Student: How does a binder cover a long, greasy helical surface while accommodating the charged and polar groups scattered along it? Here a minibinder faces an ESAT-6-like protein from Actinomycetes.

Target: MAFSVDVAALQGASGDVARNAADIESSVAALMGRLNGLHGSWTGAAATEFEAVFAEWQSIQTRVREQLVILGQLMSRASTTYQSTEDSVRGLFAR

Starting binder: SITSAFSAEAKLKNRQILRNFIQMLRFLLRYFRRAAADSGSDAAEEMVEFLEELLEKKEEQLAAQ

Modelled complex:
């Protein structure tokens, strides 16, 4: 499955964050290319354990991307009420 | 400011992704070091070299943030 970070949404939050996400995406592609080249000989319990670790990493990645989308939406609504918007953002992060 | 808070929180989330990626790399490195030691496989040794270089690069990135 494709790396799920939405670069356009990250550009709305920060250029540094967008570059970091793109670099991690590139590193993941390189890693998966190497592992796929070994996939016929990369089997058994270790490969199964890695699949679980990778799935967990993807879940965290997806959750972070969703939170960045929410942050972008809150920034979009911030134009008229600074204090109200700040309270909403604090409420989101307090959870 | 709100923009500063967004940027700070986004950076913390990206650091979390990077740390978790590093943990995944360390898992793989332990496995392939064992495989290289057990079998002497050129493929396992090449994977170890790739993982060591990538891990060093990512650890430098994490330290720079």
């Amino acid at each position: 499955m494709a790396f799920s970070v939405d670069v356009a949404a990250l550009q709305g939050a920060s250029g540094d964050v967008a570059r970091n996400a793109a670099d991690i995406e590139s590193s993941v592609a390189a890693l998966m290319g190497r592992l796929n080249g070994l996939h016929g000989s990369w089997t058994g319990a270790a490969a199964t354990e890695f699949e679980a670790v990778f799935a967990e990493w993807q879940s965290i990645q997806t959750r972070v991307r969703e939170q960045l989308v929410i942050l972008g939406q809150l920034m979009s609504r911030a134009s008229t009420t600074y204090q109200s918007t700040e309270d909403s953002v604090r409420g989101l992060f307090a959870r | 400011s709100i923009t500063s808070a967004f940027s700070a929180e986004a950076k913390l989330k990206n650091r979390q992704i990077l740390r978790n990626f590093i943990q995944m790399l360390r898992f793989l490195l332990r496995y392939f070091r064992r495989a290289a030691a057990d079998s002497g496989s050129d493929a396992a040794e090449e994977m170890v070299e790739f993982l060591e270089e990538l891990l060093e690069k990512k650890e430098e990135q994490l330290a720079a943030q």

Tutor: It has to match both shape and chemistry. All structures and outcomes here are computed rather than measured, so real binding may differ. Each trial changes the best binder so far, called the parent sequence.

Student: Should L51T be considered a gain-of-binding variant?

Tutor: No, it is predicted to lose binding. Leu51, on the binder's second helix, only grazes target Leu31, yet threonine leaves no reliable pose. That slight contact hardly explains the loss.

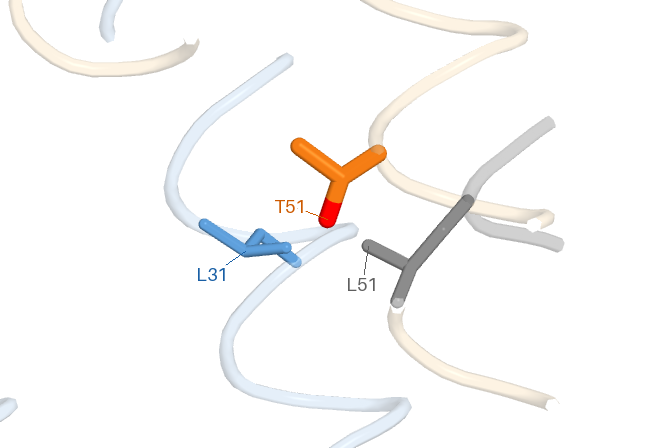
L51T near target Leu31, with the old side chain gray, the new one orange and target residues blue. Each close-up shows one of several predicted models, with close polar atoms joined by dashes; the text goes by what most predictions agree on, which may be fewer bonds.

Student: If the parent sequence acquires S1W/K13F/I17M, which way does binding move?

Tutor: Downward, by prediction. Binder position 1 makes no lasting contact either way. On the first helix, Phe13 packs against target Gln67 and Leu71 but lacks lysine's hydrogen bond to Gln67. Met17 trades target Ile24, Gln61 and Val64 for Asn20 and Ala21. Either exchange could be costly.

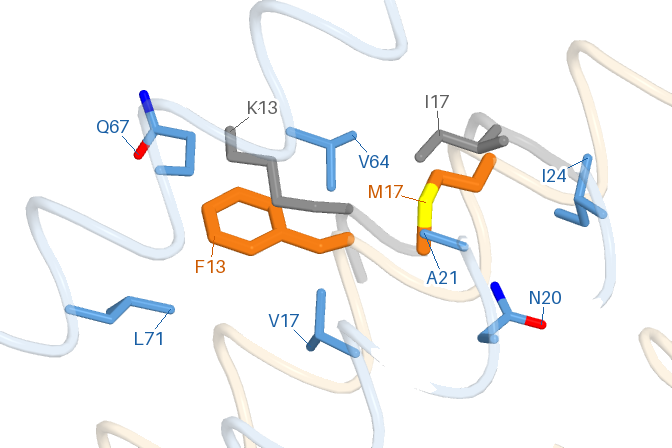
I17M and K13F with target Asn20, Ala21, Gln67 and Leu71.

Student: What consequence does L28Y/F32A have?

Tutor: Predicted binding becomes much weaker. The binder's Leu28 and Phe32 normally share target Trp42 and nearby leucines, and the variant cannot be placed confidently. Adding a hydroxyl and removing a ring probably spoils this oily cluster.

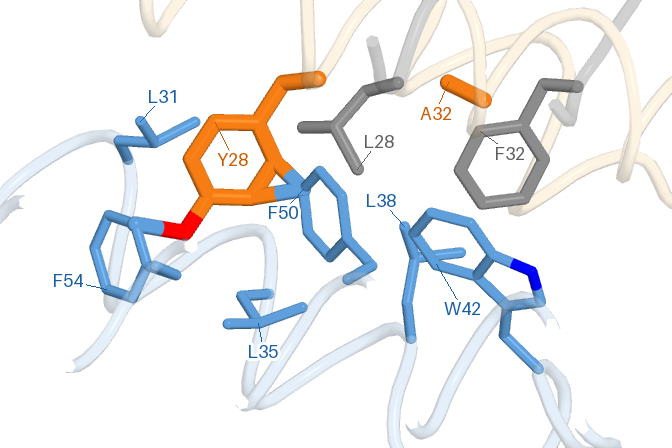
L28Y and F32A among target Leu31, Leu35, Leu38 and Trp42.

Student: Is F6M/F21I bad news for binding?

Tutor: Yes, modelled binding suffers badly. Binder Phe6 rests on target Leu71, Leu74 and Met75, and binder Phe21 on target Ser27, Val28 and Trp57. Without both rings the pose is uncertain, perhaps because the replacements cover less surface.

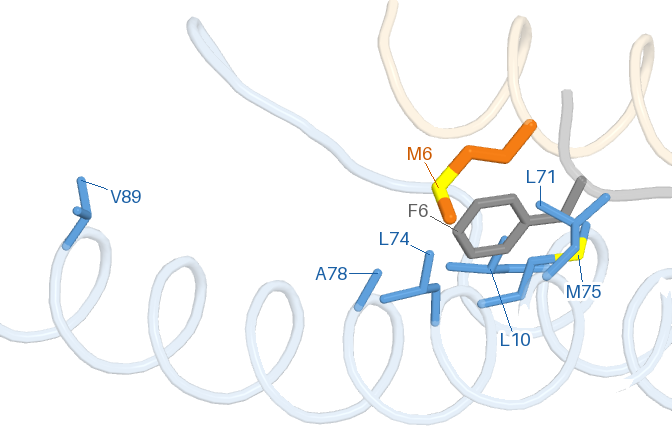
F6M with target Leu71, Leu74 and Met75.

Student: Assume I2E/F27L is introduced. Is binding predicted to drop?

Tutor: Yes, it is. Binder position 2 loses a faint contact with target Tyr82, while position 27 leaves target Glu49 and Phe50 for Glu56. The binder shifts, and its Phe21 loses target Trp57.

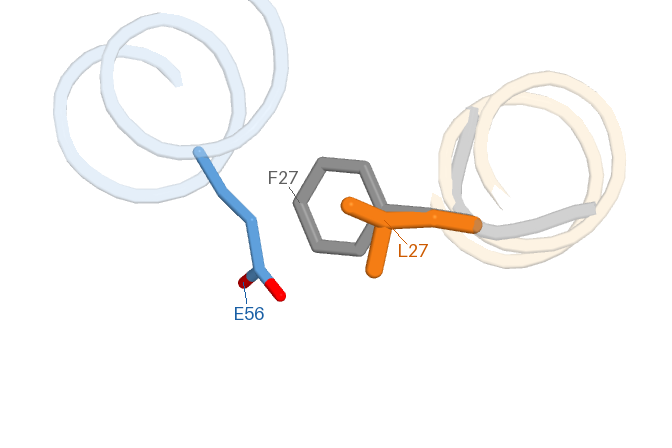
F27L near target Glu56, with the old binder overlaid on the new pose.

Student: True or false: S1K/A10T/L28R would outperform the parent sequence.

Tutor: False, it is expected to fall far behind. No dependable pose emerges. Binder Ser1 has no steady partner, Ala10 meets target Val17, and Leu28 sits among target Leu31, Trp42 and Phe50. Burying arginine's charge there is a plausible culprit, though it isn't tested alone.

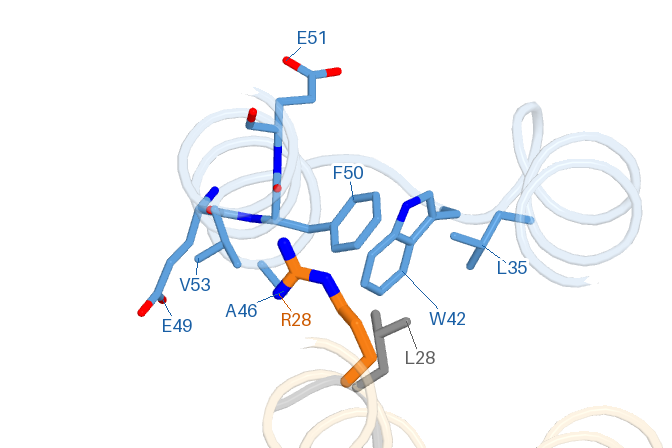
L28R overlaid on the earlier pose, near target Trp42 and Phe50.

Student: Does I17S/Y31F/F32D count as a gain?

Tutor: No, it is a large predicted loss, with no trustworthy pose. Binder Ile17 normally covers target Ile24 and Val64, while binder Tyr31 and Phe32 meet target Trp42. Serine and aspartate likely suit these nonpolar patches poorly, and the milder Y31F cannot be judged separately.

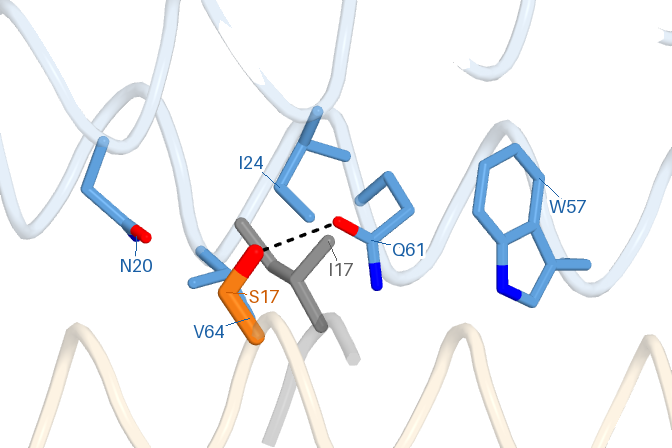
I17S with target Ile24, Gln61 and Val64.

Student: Where would I2T/L51F move binding?

Tutor: Sharply downward in the prediction, and the placement becomes doubtful. Binder Ile2 and Leu51 merely brush target Tyr82 and Leu31, respectively, so the contacts explain little. Position 51 may matter for the binder's own fold.

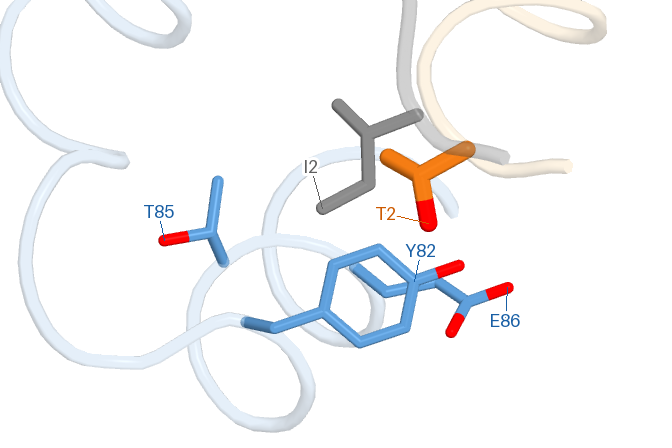
I2T overlaid on the earlier pose, near target Tyr82.

Student: What does A10D do to binding?

Tutor: It is computed to become much weaker. Binder Ala10 lies against target Val17, and aspartate gives no convincing pose. A carboxylate probably pays heavily for shedding water beside that hydrocarbon.

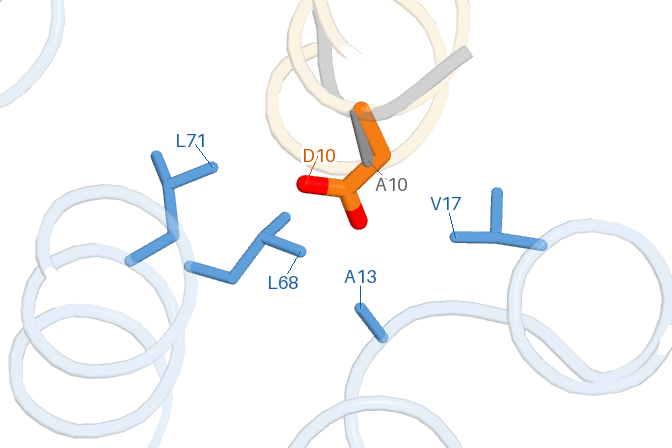
A10D overlaid on the earlier pose, near target Val17 and Leu68.

Student: Frankly, is Q61R bad news?

Tutor: No, predicted binding rises, and the change is kept. On the second helix, binder Gln61 hydrogen-bonds to target Asp23, whereas arginine packs against it and forms a salt bridge. The charge pairing apparently outweighs the packing lost at target Ile24.

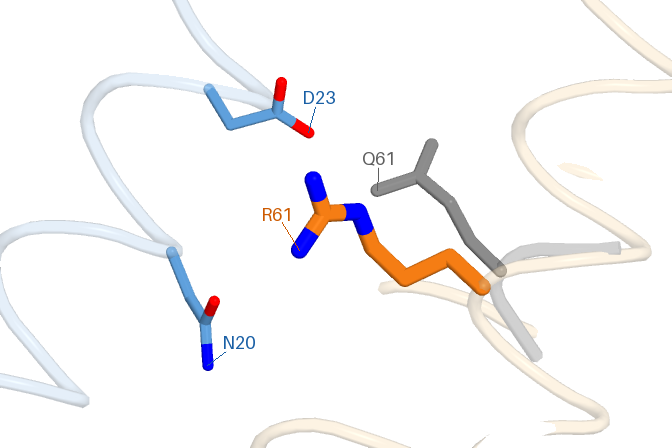
Q61R with target Asn20 and Asp23.

Student: Suppose A10Q/F50Y is introduced. Should binding drop?

Tutor: Yes, it is predicted to drop steeply. Binder Gln10 hydrogen-bonds to target Ser14 and meets Val17 and Met75, while binder position 50 keeps target Leu31 and Arg34 but loses Ala30. The pose shifts, and the contacts don't reveal which change is responsible.

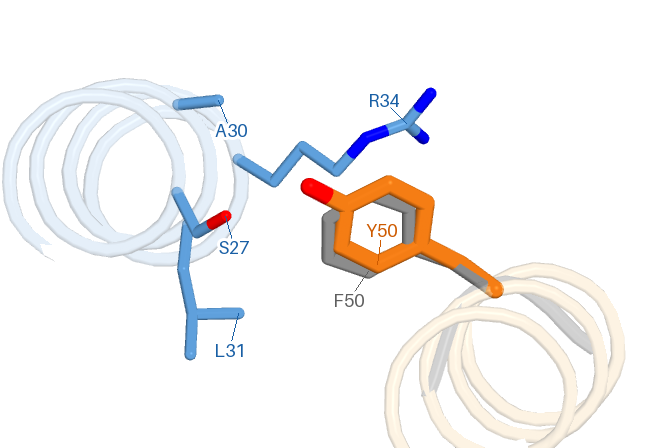
F50Y near target Ala30, Leu31 and Arg34, with the old binder overlaid on the new pose.

Student: True or false: A10Q/A43N would beat the parent sequence.

Tutor: False, it is predicted to underperform. Binder Gln10 presses more closely on target Val17 and Leu68, as binder Asn43 does on target Leu38, but a backbone hydrogen bond between binder Ile17 and target Trp57 disappears. Amides without polar partners may fit poorly here.

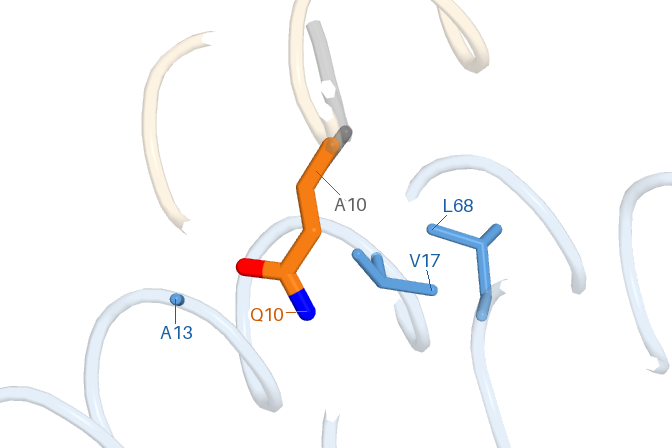
A10Q with target Ala13, Val17 and Leu68.

Student: Is F27M a gain-of-binding variant?

Tutor: No, it loses modelled binding. Binder Phe27 lies across target Glu49 and Phe50, whereas methionine reaches target Val53. Binder Ile17 also loses target Trp57. Together with the leucine trial, this suggests a ring is preferred.

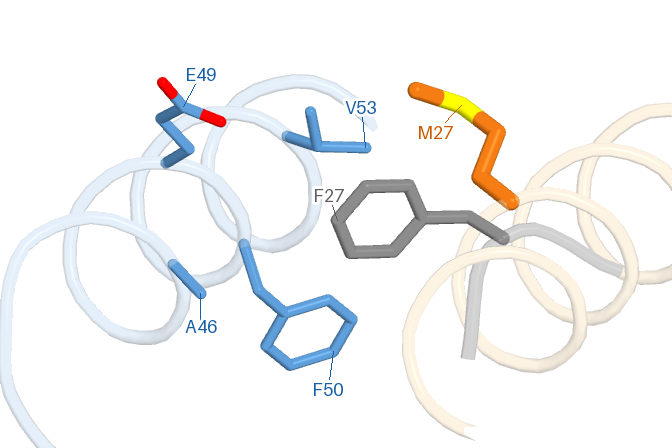
F27M with target Glu49, Phe50 and Val53.

Student: If the parent sequence acquires N14L/N20E, where does binding go?

Tutor: Upward, by prediction, and both changes carry forward. Binder Leu14 retains target Asn20 and adds the nonpolar Val17 and Leu71. Binder position 20, formerly just skimming target Trp57, now forms a salt bridge with target Arg63. Both look useful, but the pose also shifts, so credit can't be divided.

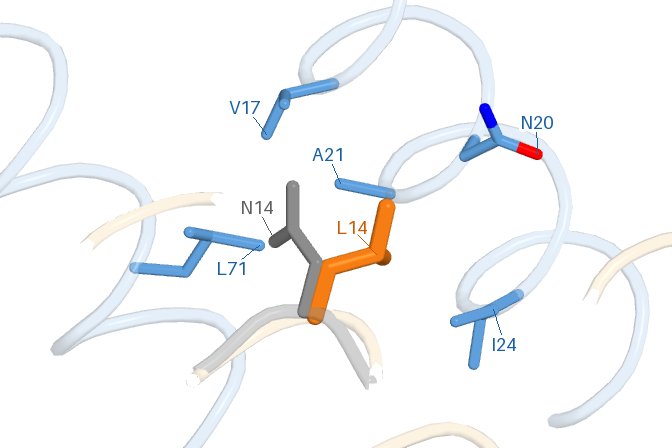
N14L near target Val17, Asn20 and Leu71, with the old binder overlaid on the new pose.

Student: What consequence does A10Q/Y31F/K58F have?

Tutor: Predicted binding becomes stronger, so all three stay. Where alanine made only glancing contacts, binder Gln10 hydrogen-bonds to target Ser14 and packs against Val17 and Met75. Binder Phe31 keeps tyrosine's packing without its hydrogen bond to target Trp42. Binder Phe58 replaces polar bonds to target Asp23 and Ser27 with packing on both and on Ile24. A10Q also appears in two losing trials, so its companions or the shifted pose may make the difference.

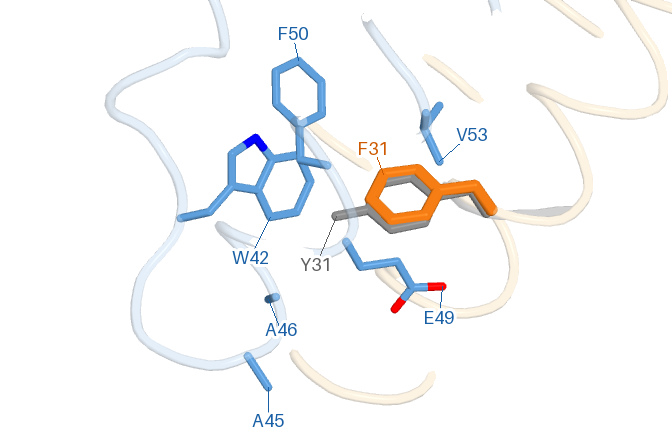
Y31F with target Trp42, Glu49, Phe50 and Val53.

Student: Assume A8G/K13V is introduced. Is binding expected to drop?

Tutor: Yes, a drop is predicted. Binder Val13 still touches target Leu71 and Leu74 but cannot hydrogen-bond to Gln67, and backbone hydrogen bonds with target Tyr82 vanish. Binder position 8 has no stable contact, though glycine may loosen the helix.

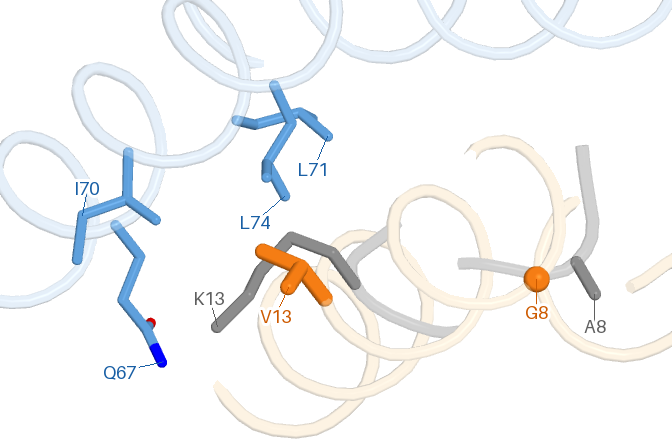
K13V and A8G with target Gln67, Leu71 and Leu74.

Student: True or false: T3F/R61Q would outperform the parent sequence.

Tutor: False, they roughly tie in the prediction, so the parent sequence stays. Binder Phe3 exchanges threonine's hydrogen bonds to target Tyr82 for packing against it, Val5, Thr81 and Thr85. Binder Gln61 reduces the salt bridge with target Asp23 to a hydrogen bond. A gain and a loss may cancel.

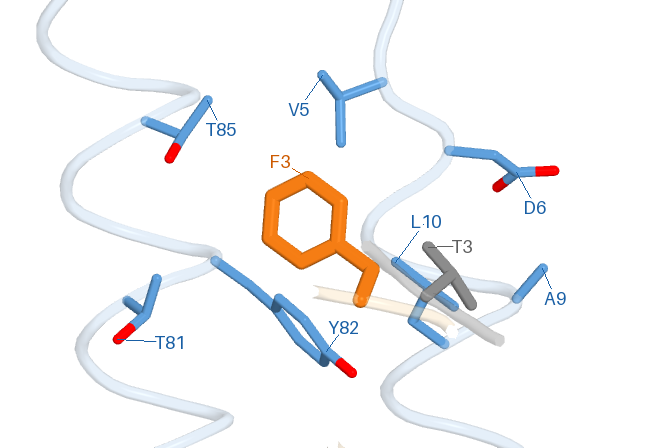
T3F with target Val5, Thr81, Tyr82 and Thr85.

Student: Which design is best overall?

Tutor: The one carrying A10Q/N14L/N20E/Y31F/K58F/Q61R, which has a confidently modelled interface and is predicted to bind far better than the start.

Final binder: SITSAFSAEQKLKLRQILREFIQMLRFLLRFFRRAAADSGSDAAEEMVEFLEELLEKFEERLAAQ

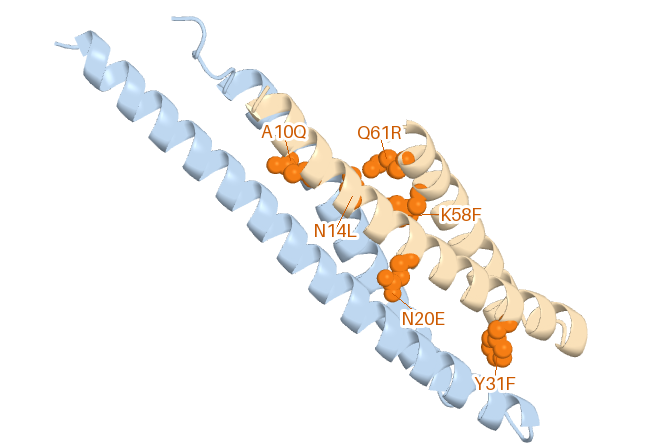
The final complex, with the target pale blue, the binder pale orange and side chains that differ from the start as orange spheres.

Student: So what does this target want from a binder?

Tutor: The predictions favor a long hydrophobic stripe. The binder's first helix supplies rings at 6, 21, 27, 31 and 32 and aliphatic side chains at 14, 17, 24 and 28. Its second adds Met47, Phe50, Leu54 and Phe58.

Polar groups are favored where they find partners: binder Arg61 with target Asp23, binder Glu20 with target Arg63, binder Lys13 with target Gln67 and, depending on context, binder Gln10 with target Ser14.

The predictions discourage aspartate at binder position 10, charge at 28 or 32, shrinking the aromatic anchors, and replacing Lys13 or Leu51. Because most changes come in groups, the clearest evidence concerns positions 10, 27, 51 and 61.